Editing a nanobody against a YCII-related protein

The target was a YCII-related domain-containing protein from Eurotiomycetidae.

Target sequence: MSQKYEWFVRLPDRPDVLETRLENRPLHVSHNKPLMENGTITFGGPLLSSQPTSMEEGLQKITGSIHLIKARTEEEVWELVRDDPYAKLEVWDLEKAEDDASENPLVPQQTR

Starting nanobody, numbered sequentially along the chain: EVQLVESGGGLVQAGGSLRLSCVASGITIEDRGLAWYRQPPGNERDWVATIHKDKIMYADSVKGRFTVSRDNAKNTLYLQMNSLEPEDTATYYCWDEETDIWGQGTLVTVSS

Backbone model:
């Protein structure tokens, strides 16, 4: 019986990438759609510096992405992250992302 | 109403080629985020490729063998599949990111 853990993955953006992030969101969303449907990614969304009061304000507060990923190992998590269009298009700062994922506590949880 | 209709699937021997078509109505495909997925029998749906504007991304398993293109005049998205292998057997779907609309799929069977 393989045990999967839920990984909290923080994926900071590089500086000055908002336009690139927004323009390429369809690549990011389409890539991740089956992963969300099958439960590999249980949550995905923008990381914000503060709570916005409108959609327009929220776009200006984006600092990266947060994903909750179910995987057996950290290596599987990083393989999935590196395959994401936002990683390939350098929206995400992969050096800082690896630091955030290494600092994310491992939380052994039962499948819901 | 928005509709996507795939066609071009069939039975092909390993090493062969097929071209799939996805004809759109109710939207204009130019510059849109559109993607191909496949669902092998008894398995989960996998991402195959996405086109958005002039950018195209492919899953590693199909890179170099599959090519996405679109014909704006025919409002049609294509997937050219070369060097087919039995593991490419699946129902292939196209998907429109903006509307979250799926086609009904076209079956590709690759025999050894």
């Amino acid at each position: 019986m393989s045990q999967k853990y839920e990984w909290f993955v923080r994926l900071p953006d590089r500086p000055d990438v908002l336009e690139t992030r927004l323009e390429n969101r369809p690549l990011h969303v389409s890539h991740n759609k089956p992963l969300m449907e099958n439960g590999t990614i249980t949550f995905g969304g923008p990381l914000l510096s503060s709570q916005p009061t409108s959609m327009e304000e929220g776009l200006q507060k984006i600092t990266g992405s947060i994903h909750l990923i179910k995987a057996r190992t950290e290596e599987e998590v990083w393989e999935l992250v590196r395959d994401d269009p936002y990683a390939k298009l350098e929206v995400w700062d992969l050096e800082k992302a690896e630091d955030d994922a290494s600092e994310n506590p491992l939380v052994p949880q039962q499948t819901r | 109403e928005v509709q996507l209709v795939e066609s071009g699937g069939g039975l092909v021997q390993a090493g062969g080629s097929l071209r799939l078509s996805c004809v759109a109505s109710g939207i204009t495909i130019e510059d849109r985020g559109l993607a191909w997925y496949r669902q092998p029998p008894g398995n989960e749906r996998d991402w195959v490729a996405t086109i958005h504007k002039d950018k195209i991304m492919y899953a590693d398993s199909v890179k170099g063998r599959f090519t996405v293109s679109r014909d704006n005049a025919k409002n049609t998205l294509y997937l050219q599949m070369n060097s087919l292998e039995p593991e490419d057997t699946a129902t292939y779907y196209c998907w429109d990111e903006e509307t979250d609309i799926w086609g009904q799929g076209t079956l590709v069977t690759v025999s050894s």

All structures and changes in binding described here were computed by a model, and none was measured.

Gly33Arg/Asp100Asn in the binder was expected to lower affinity sharply relative to the starting design, the first incumbent. In CDR3, Asp100 had formed a salt bridge with target Lys33, while Gly33 in CDR1 had just grazed target Pro26. The variant could not be placed reliably on the target. Asparagine keeps the shape of aspartate without its charge, and arginine needs far more room than glycine, so either edit could have been responsible.

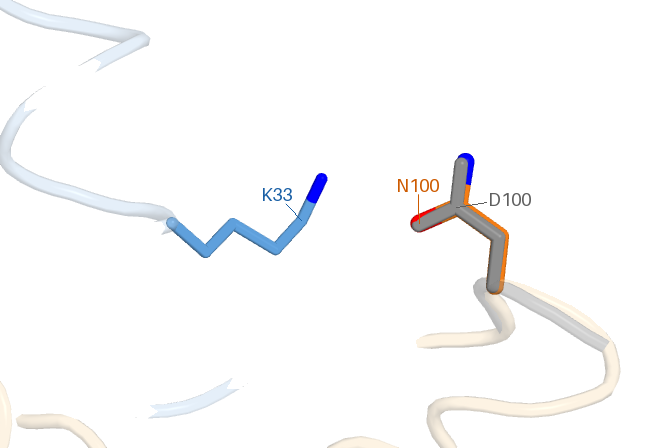
Asp100Asn beside target Lys33, with the variant laid onto the incumbent's pose, the old side chain gray, the new one orange and the target residue blue. Here and below, any dashes link polar atoms that lie close in one sampled model; only those that persist from model to model count as bonds in the text.

Following His52Tyr/Met57Val, the target was predicted to be bound far worse than by the incumbent. In CDR2, His52 had hydrogen-bonded to the backbone of target Glu23 and rested against Pro26, while Met57 had lain across target Leu27, Pro85, Lys88 and Leu89. No dependable pose emerged. Tyrosine may have been too long to keep the hydrogen bond, or valine too short to cover that largely nonpolar patch.

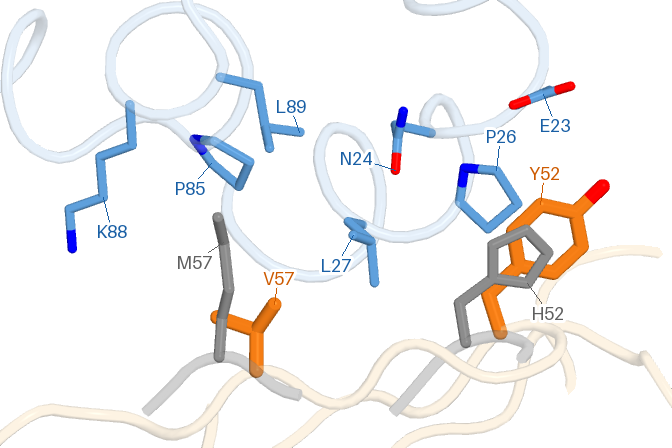
His52Tyr/Met57Val among target Glu23, Pro26, Leu27, Pro85, Lys88 and Leu89.

The Lys53Tyr/Glu97Asp variant was predicted to leave the binder much less able to bind. Binder Lys53 had made no lasting contact, and Glu97 in CDR3 had leaned on target Pro26. Shortening residue 97 may have weakened that packing, but with no trustworthy pose, the size of the loss went unexplained.

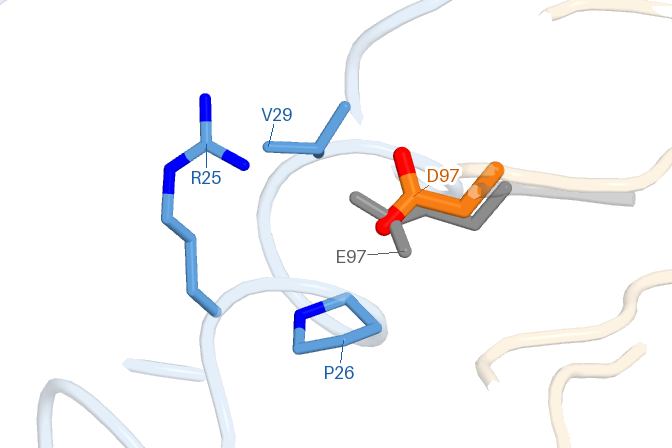
Glu97Asp near target Arg25, Pro26 and Val29.

Met57Ala/Glu97Ile was expected to reduce affinity greatly. Alanine removed most of the side chain that had reached target Leu27, Pro85, Lys88 and Leu89, a plausible cost. Isoleucine changed the binder's contact point with target Pro26 at the same time, and because the complex was uncertain, its effect could not be judged separately.

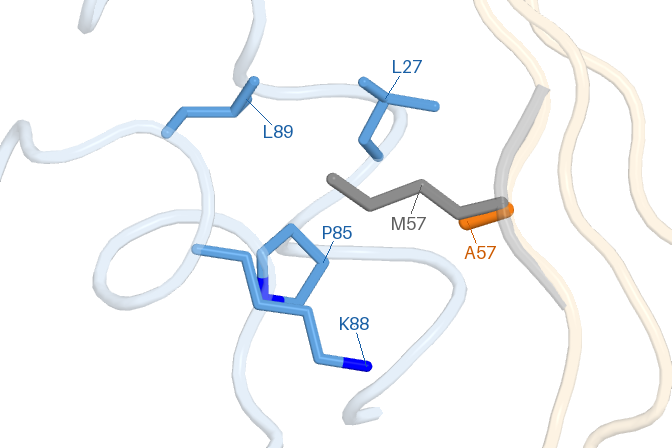
Met57Ala laid onto the incumbent's pose, with target Leu27, Pro85, Lys88 and Leu89.

After Lys55Arg/Trp95Ser, modelled binding was weaker than the incumbent's. Binder Lys55 had rested on target Leu27, whereas arginine packed against target Asn24 and hydrogen-bonded to it. Trp95 in CDR3 had covered target Ser30 and Lys33, but serine only brushed Lys33. Nearby, binder Trp47 gained contact with target Ser30, and binder Glu97 left target Pro26 for a hydrogen bond to Ser30 and a salt bridge with Lys33. The new contacts apparently did not repay the packing given up.

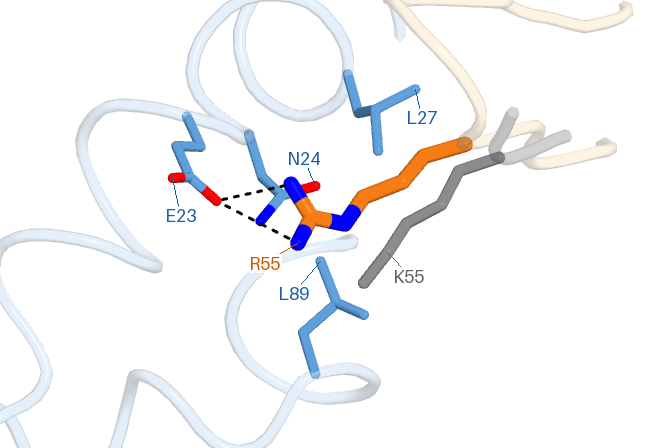
Lys55Arg with target Glu23, Asn24, Leu27 and Leu89.

The Glu97Lys/Asp100Ala variant was computed to be far less able to bind. It replaced the residue lying on target Pro26 and removed the acidic partner of target Lys33, and the model found no convincing arrangement. Together the edits made CDR3 more positive, which probably suited the neighborhood of a target lysine poorly.

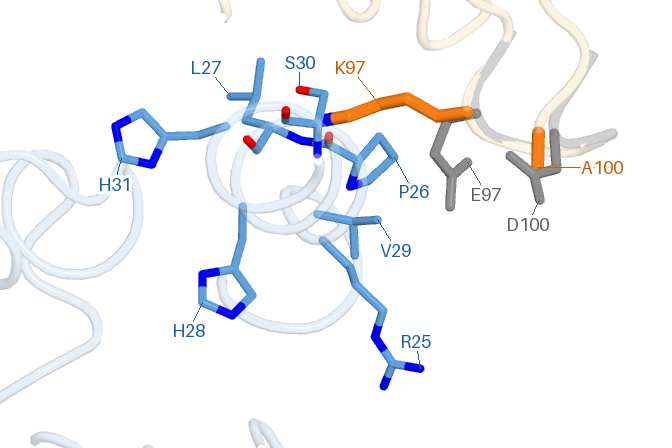
Glu97Lys/Asp100Ala laid onto the incumbent's pose, beside target Arg25 through His31.

His52Ile/Glu97Met in the binder was expected to cause a large drop in affinity. Both original residues had touched target Pro26, and His52 had also bonded to the backbone of target Glu23. An isoleucine side chain cannot form hydrogen bonds, which offered one explanation, although the variant's own contacts could not be established.

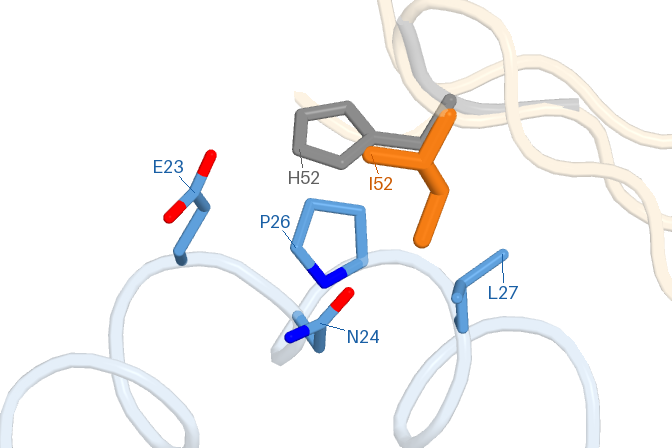
His52Ile laid onto the incumbent's pose, with target Glu23, Asn24, Pro26 and Leu27.

Following Lys55Asn/Met57Ser, the target was predicted to be bound less well than by the incumbent. The old residues had both met target Leu27, with Met57 extending to Pro85, Lys88 and Leu89. The binder now took a different pose, with its Asn55 against target Thr42 and its Ser57 hydrogen-bonded to target Glu6. Short polar side chains may have offered too little to hold CDR2 on the original nonpolar patch.

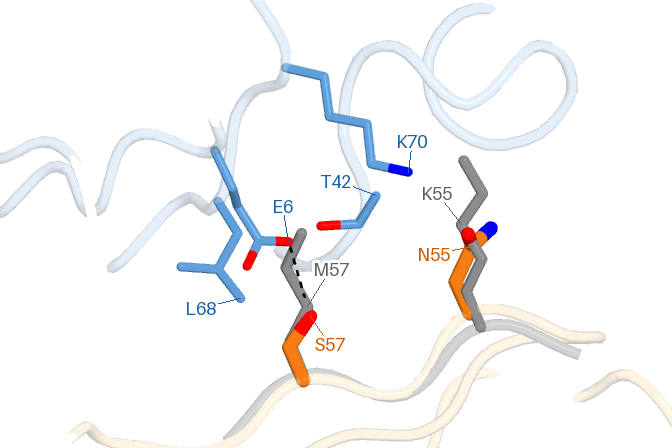
Lys55Asn/Met57Ser, with the old binder laid onto the new pose, near target Glu6, Thr42, Leu68 and Lys70.

The Lys53Asn/Asp100Glu variant was predicted to be a much poorer binder. Its Lys53 had lacked a steady partner, while its Asp100 had paired with target Lys33. Glutamate preserves that charge, yet no reliable pose was found. The salt bridge may have depended on side-chain length, though an indirect effect from position 53 could not be excluded.

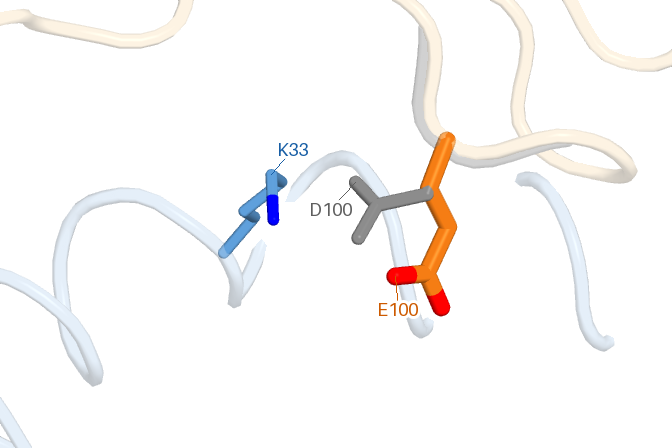
Asp100Glu beside target Lys33.

Gly33Arg/Glu97Asp was expected to lower affinity steeply. Both binder positions had bordered target Pro26, glycine only lightly, and the new complex was poorly defined. Crowding by arginine and the shorter reach of aspartate were both possible causes. Each edit had appeared in an earlier unfavorable pair, but neither had been tested alone.

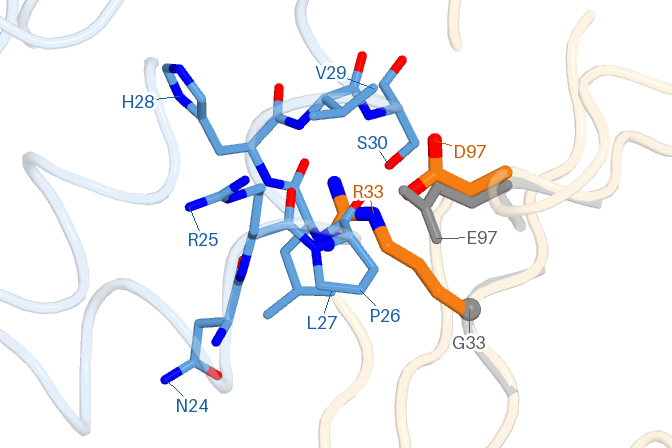
Gly33Arg/Glu97Asp laid onto the incumbent's pose, along target Asn24 through Ser30.

With Ala35Asn/Thr50His, computed binding fell far below the incumbent's. Binder Thr50 had fitted against target Leu27 and Ser30 and hydrogen-bonded to that serine, which binder Ala35 had only skimmed. The model could not settle on a placement. Both replacements were larger, suggesting that there was little spare room against this target helix.

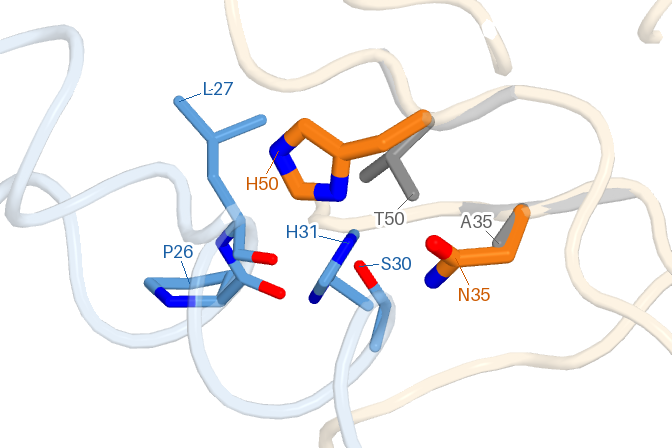
Ala35Asn/Thr50His laid onto the incumbent's pose, with target Pro26, Leu27, Ser30 and His31.

The Lys55Asp/Met57Phe variant was predicted to leave the binder far less able to hold the target. Lysine and methionine had both laid flexible chains against target Leu27. Aspartate offers little nonpolar surface, and phenylalanine, although hydrophobic, has a rigid ring that may not have fitted where methionine did. No credible pose was available to check either idea.

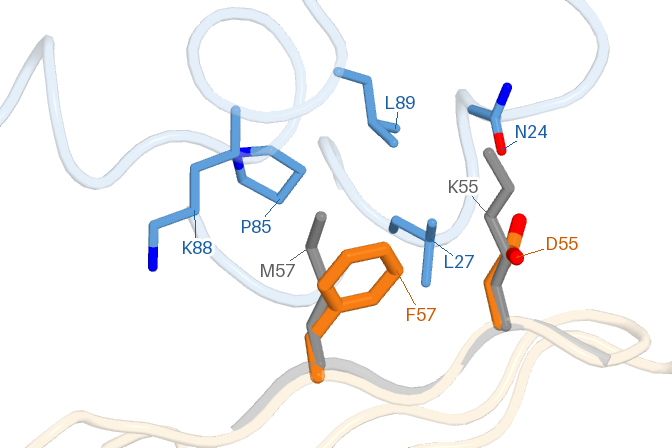
Lys55Asp/Met57Phe laid onto the incumbent's pose, with target Asn24, Leu27, Pro85, Lys88 and Leu89.

Arg32His/Trp95Gln in the binder was expected to raise affinity for the target. Binder residue 32 made no persistent contact before or after. Glutamine gave up the tryptophan's packing against target Ser30 and Lys33, keeping only a glancing touch on Lys33, while binder Trp47 gained contact with Ser30. Similar changes had accompanied Trp95Ser in a variant predicted to be weaker, so the contacts did not readily explain the gain. Both edits were carried forward in the new incumbent.

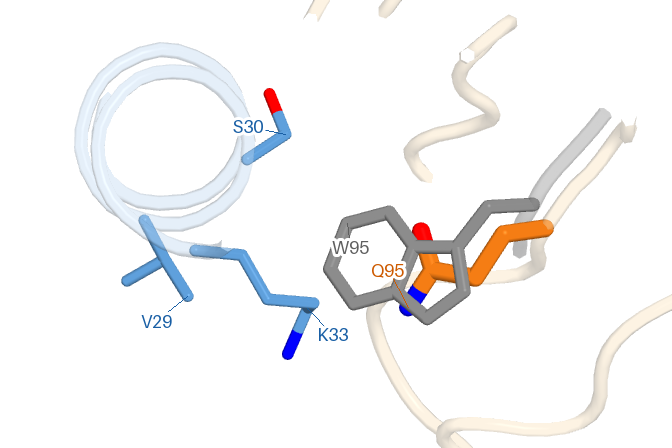
Trp95Gln with target Val29, Ser30 and Lys33.

Following His52Gln/Gln95Leu, the target was predicted to be bound far worse than by this new incumbent. Binder Gln52 kept the hydrogen bond to the backbone of target Glu23 and the contact with Pro26, but traded packing against Glu23 for Leu27. Binder Leu95 sat more fully against target Lys33 than glutamine had. These modest shifts did not account for so large a loss, and they showed that keeping a hydrogen bond was no guarantee of keeping predicted affinity.

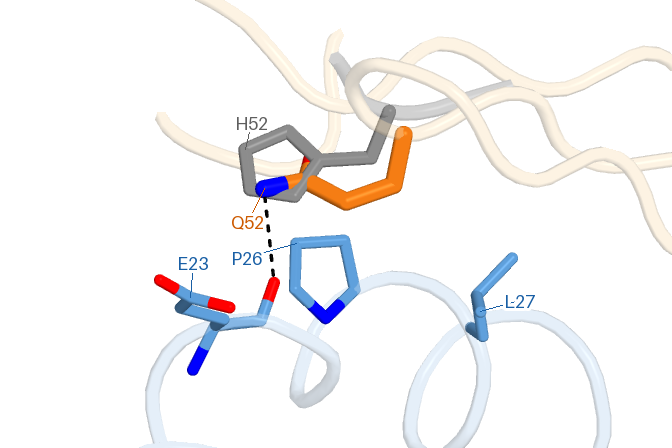
His52Gln with target Glu23, Pro26 and Leu27.

The Lys55Ser/Glu97Val variant was predicted to leave the binder better able to bind. In the incumbent, Lys55 had touched target Leu27 and Leu89. Serine let go of Leu89, kept Leu27 and added a hydrogen bond to target Asn24. Valine retained the glutamate's contact with target Pro26 and also reached Val29, plausibly a better match for those nonpolar side chains. Either edit or both could have supplied the gain, and this variant became the incumbent.

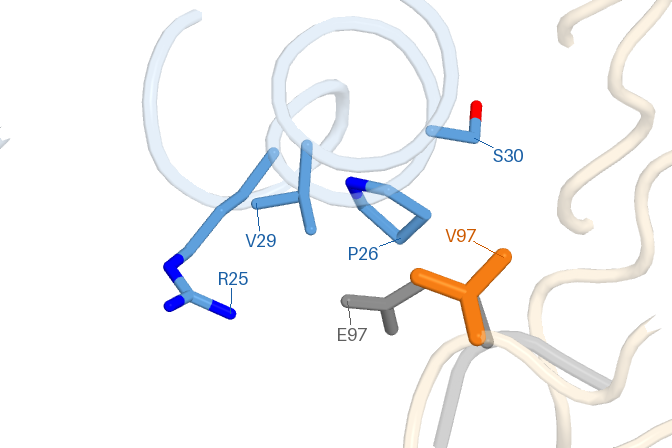
Glu97Val with target Arg25, Pro26, Val29 and Ser30.

Thr50Ile/Asp100Leu was expected to weaken affinity severely. The edits removed the binder hydroxyl that had bonded to target Ser30 and the carboxylate that had paired with target Lys33, and no clear pose remained. Nonpolar replacements probably left those polar target groups without suitable partners.

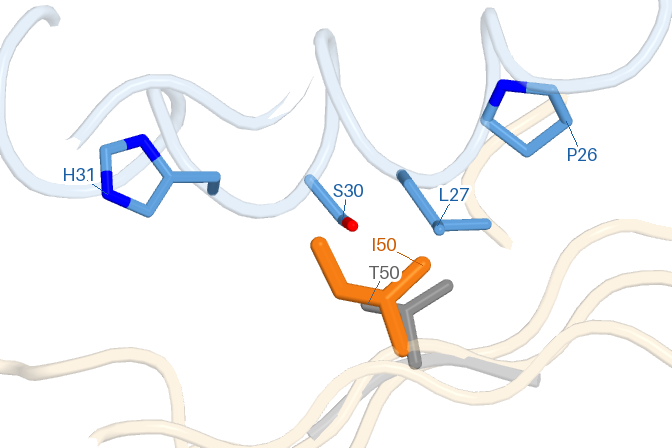
Thr50Ile laid onto the incumbent's pose, with target Pro26, Leu27, Ser30 and His31.

After Val97Arg/Asp100Trp, modelled binding was much weaker than the incumbent's. A long, charged arginine replaced the valine that had fitted against target Pro26 and Val29, and tryptophan could not continue the salt bridge to target Lys33. The placement was unreliable, leaving both added bulk and altered charge as possible causes.

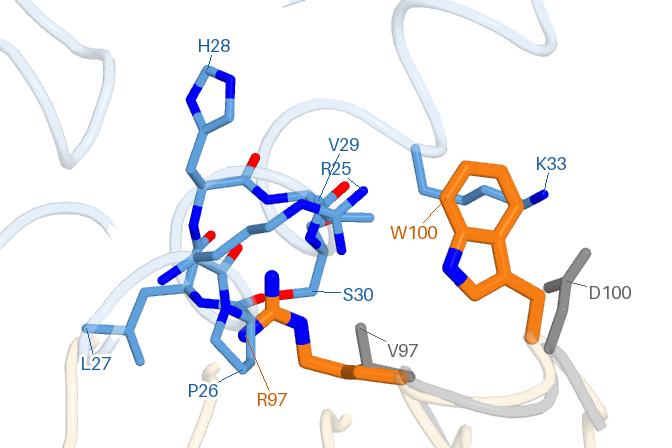
Val97Arg/Asp100Trp laid onto the incumbent's pose, with target Arg25 through Ser30 and Lys33.

The best design overall carried Arg32His/Lys55Ser/Trp95Gln/Glu97Val. It was predicted to bind far better than the starting nanobody, and its interface was modelled with confidence.

Final sequence: EVQLVESGGGLVQAGGSLRLSCVASGITIEDHGLAWYRQPPGNERDWVATIHKDSIMYADSVKGRFTVSRDNAKNTLYLQMNSLEPEDTATYYCQDVETDIWGQGTLVTVSS

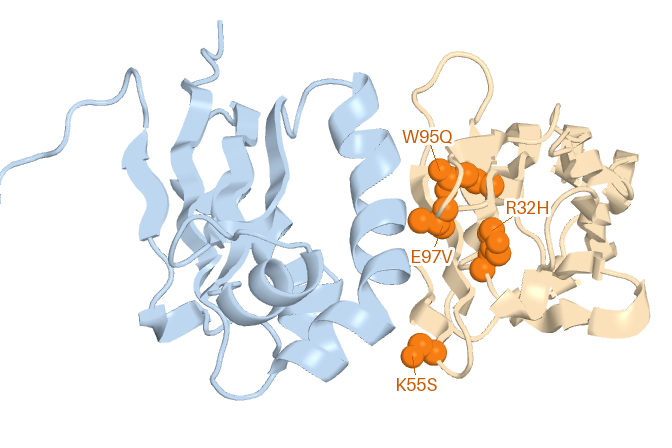
The whole final complex, with the target pale blue, the binder pale orange and the side chains that differ from the start as orange spheres.

The predictions favored a binder that laid its framework, CDR2 and CDR3 against the target's helices. In the framework, Tyr37, Trp47 and Trp102 together supplied aromatic packing around target Ser30, His31, Lys33 and Pro34, with Tyr37 also bonding to the Ser30 backbone. Binder Glu44 hydrogen-bonded to target Asn38, binder Arg45 paired with target Glu37, and binder Asp60 paired with target Lys88 despite lying near the like-charged target Asp83. These positions were never edited, so their importance was inferred from the structure alone.

In CDR2, the favored side chains were a small hydroxyl-bearing threonine at 50 for target Ser30, histidine at 52 for target Glu23 and Pro26, serine at 55 for target Asn24, and flexible, nonpolar methionine at 57 for the patch around target Leu27 and Leu89. In CDR3, they were compact valine at 97 for target Pro26 and Val29, and aspartate at 100 for target Lys33. Binder His32 and Gln95 were favored as a pair, for no evident structural reason.

The predictions argued against replacing binder Thr50, His52, Met57 or Asp100, enlarging Gly33 or Ala35, or putting a positive charge at 97. Because every variant changed two residues, each preference remained an inference. Taken together, they favored closely fitting nonpolar side chains over the target's prolines, valine and leucines, with polar partners kept in place for its Ser30 and Lys33.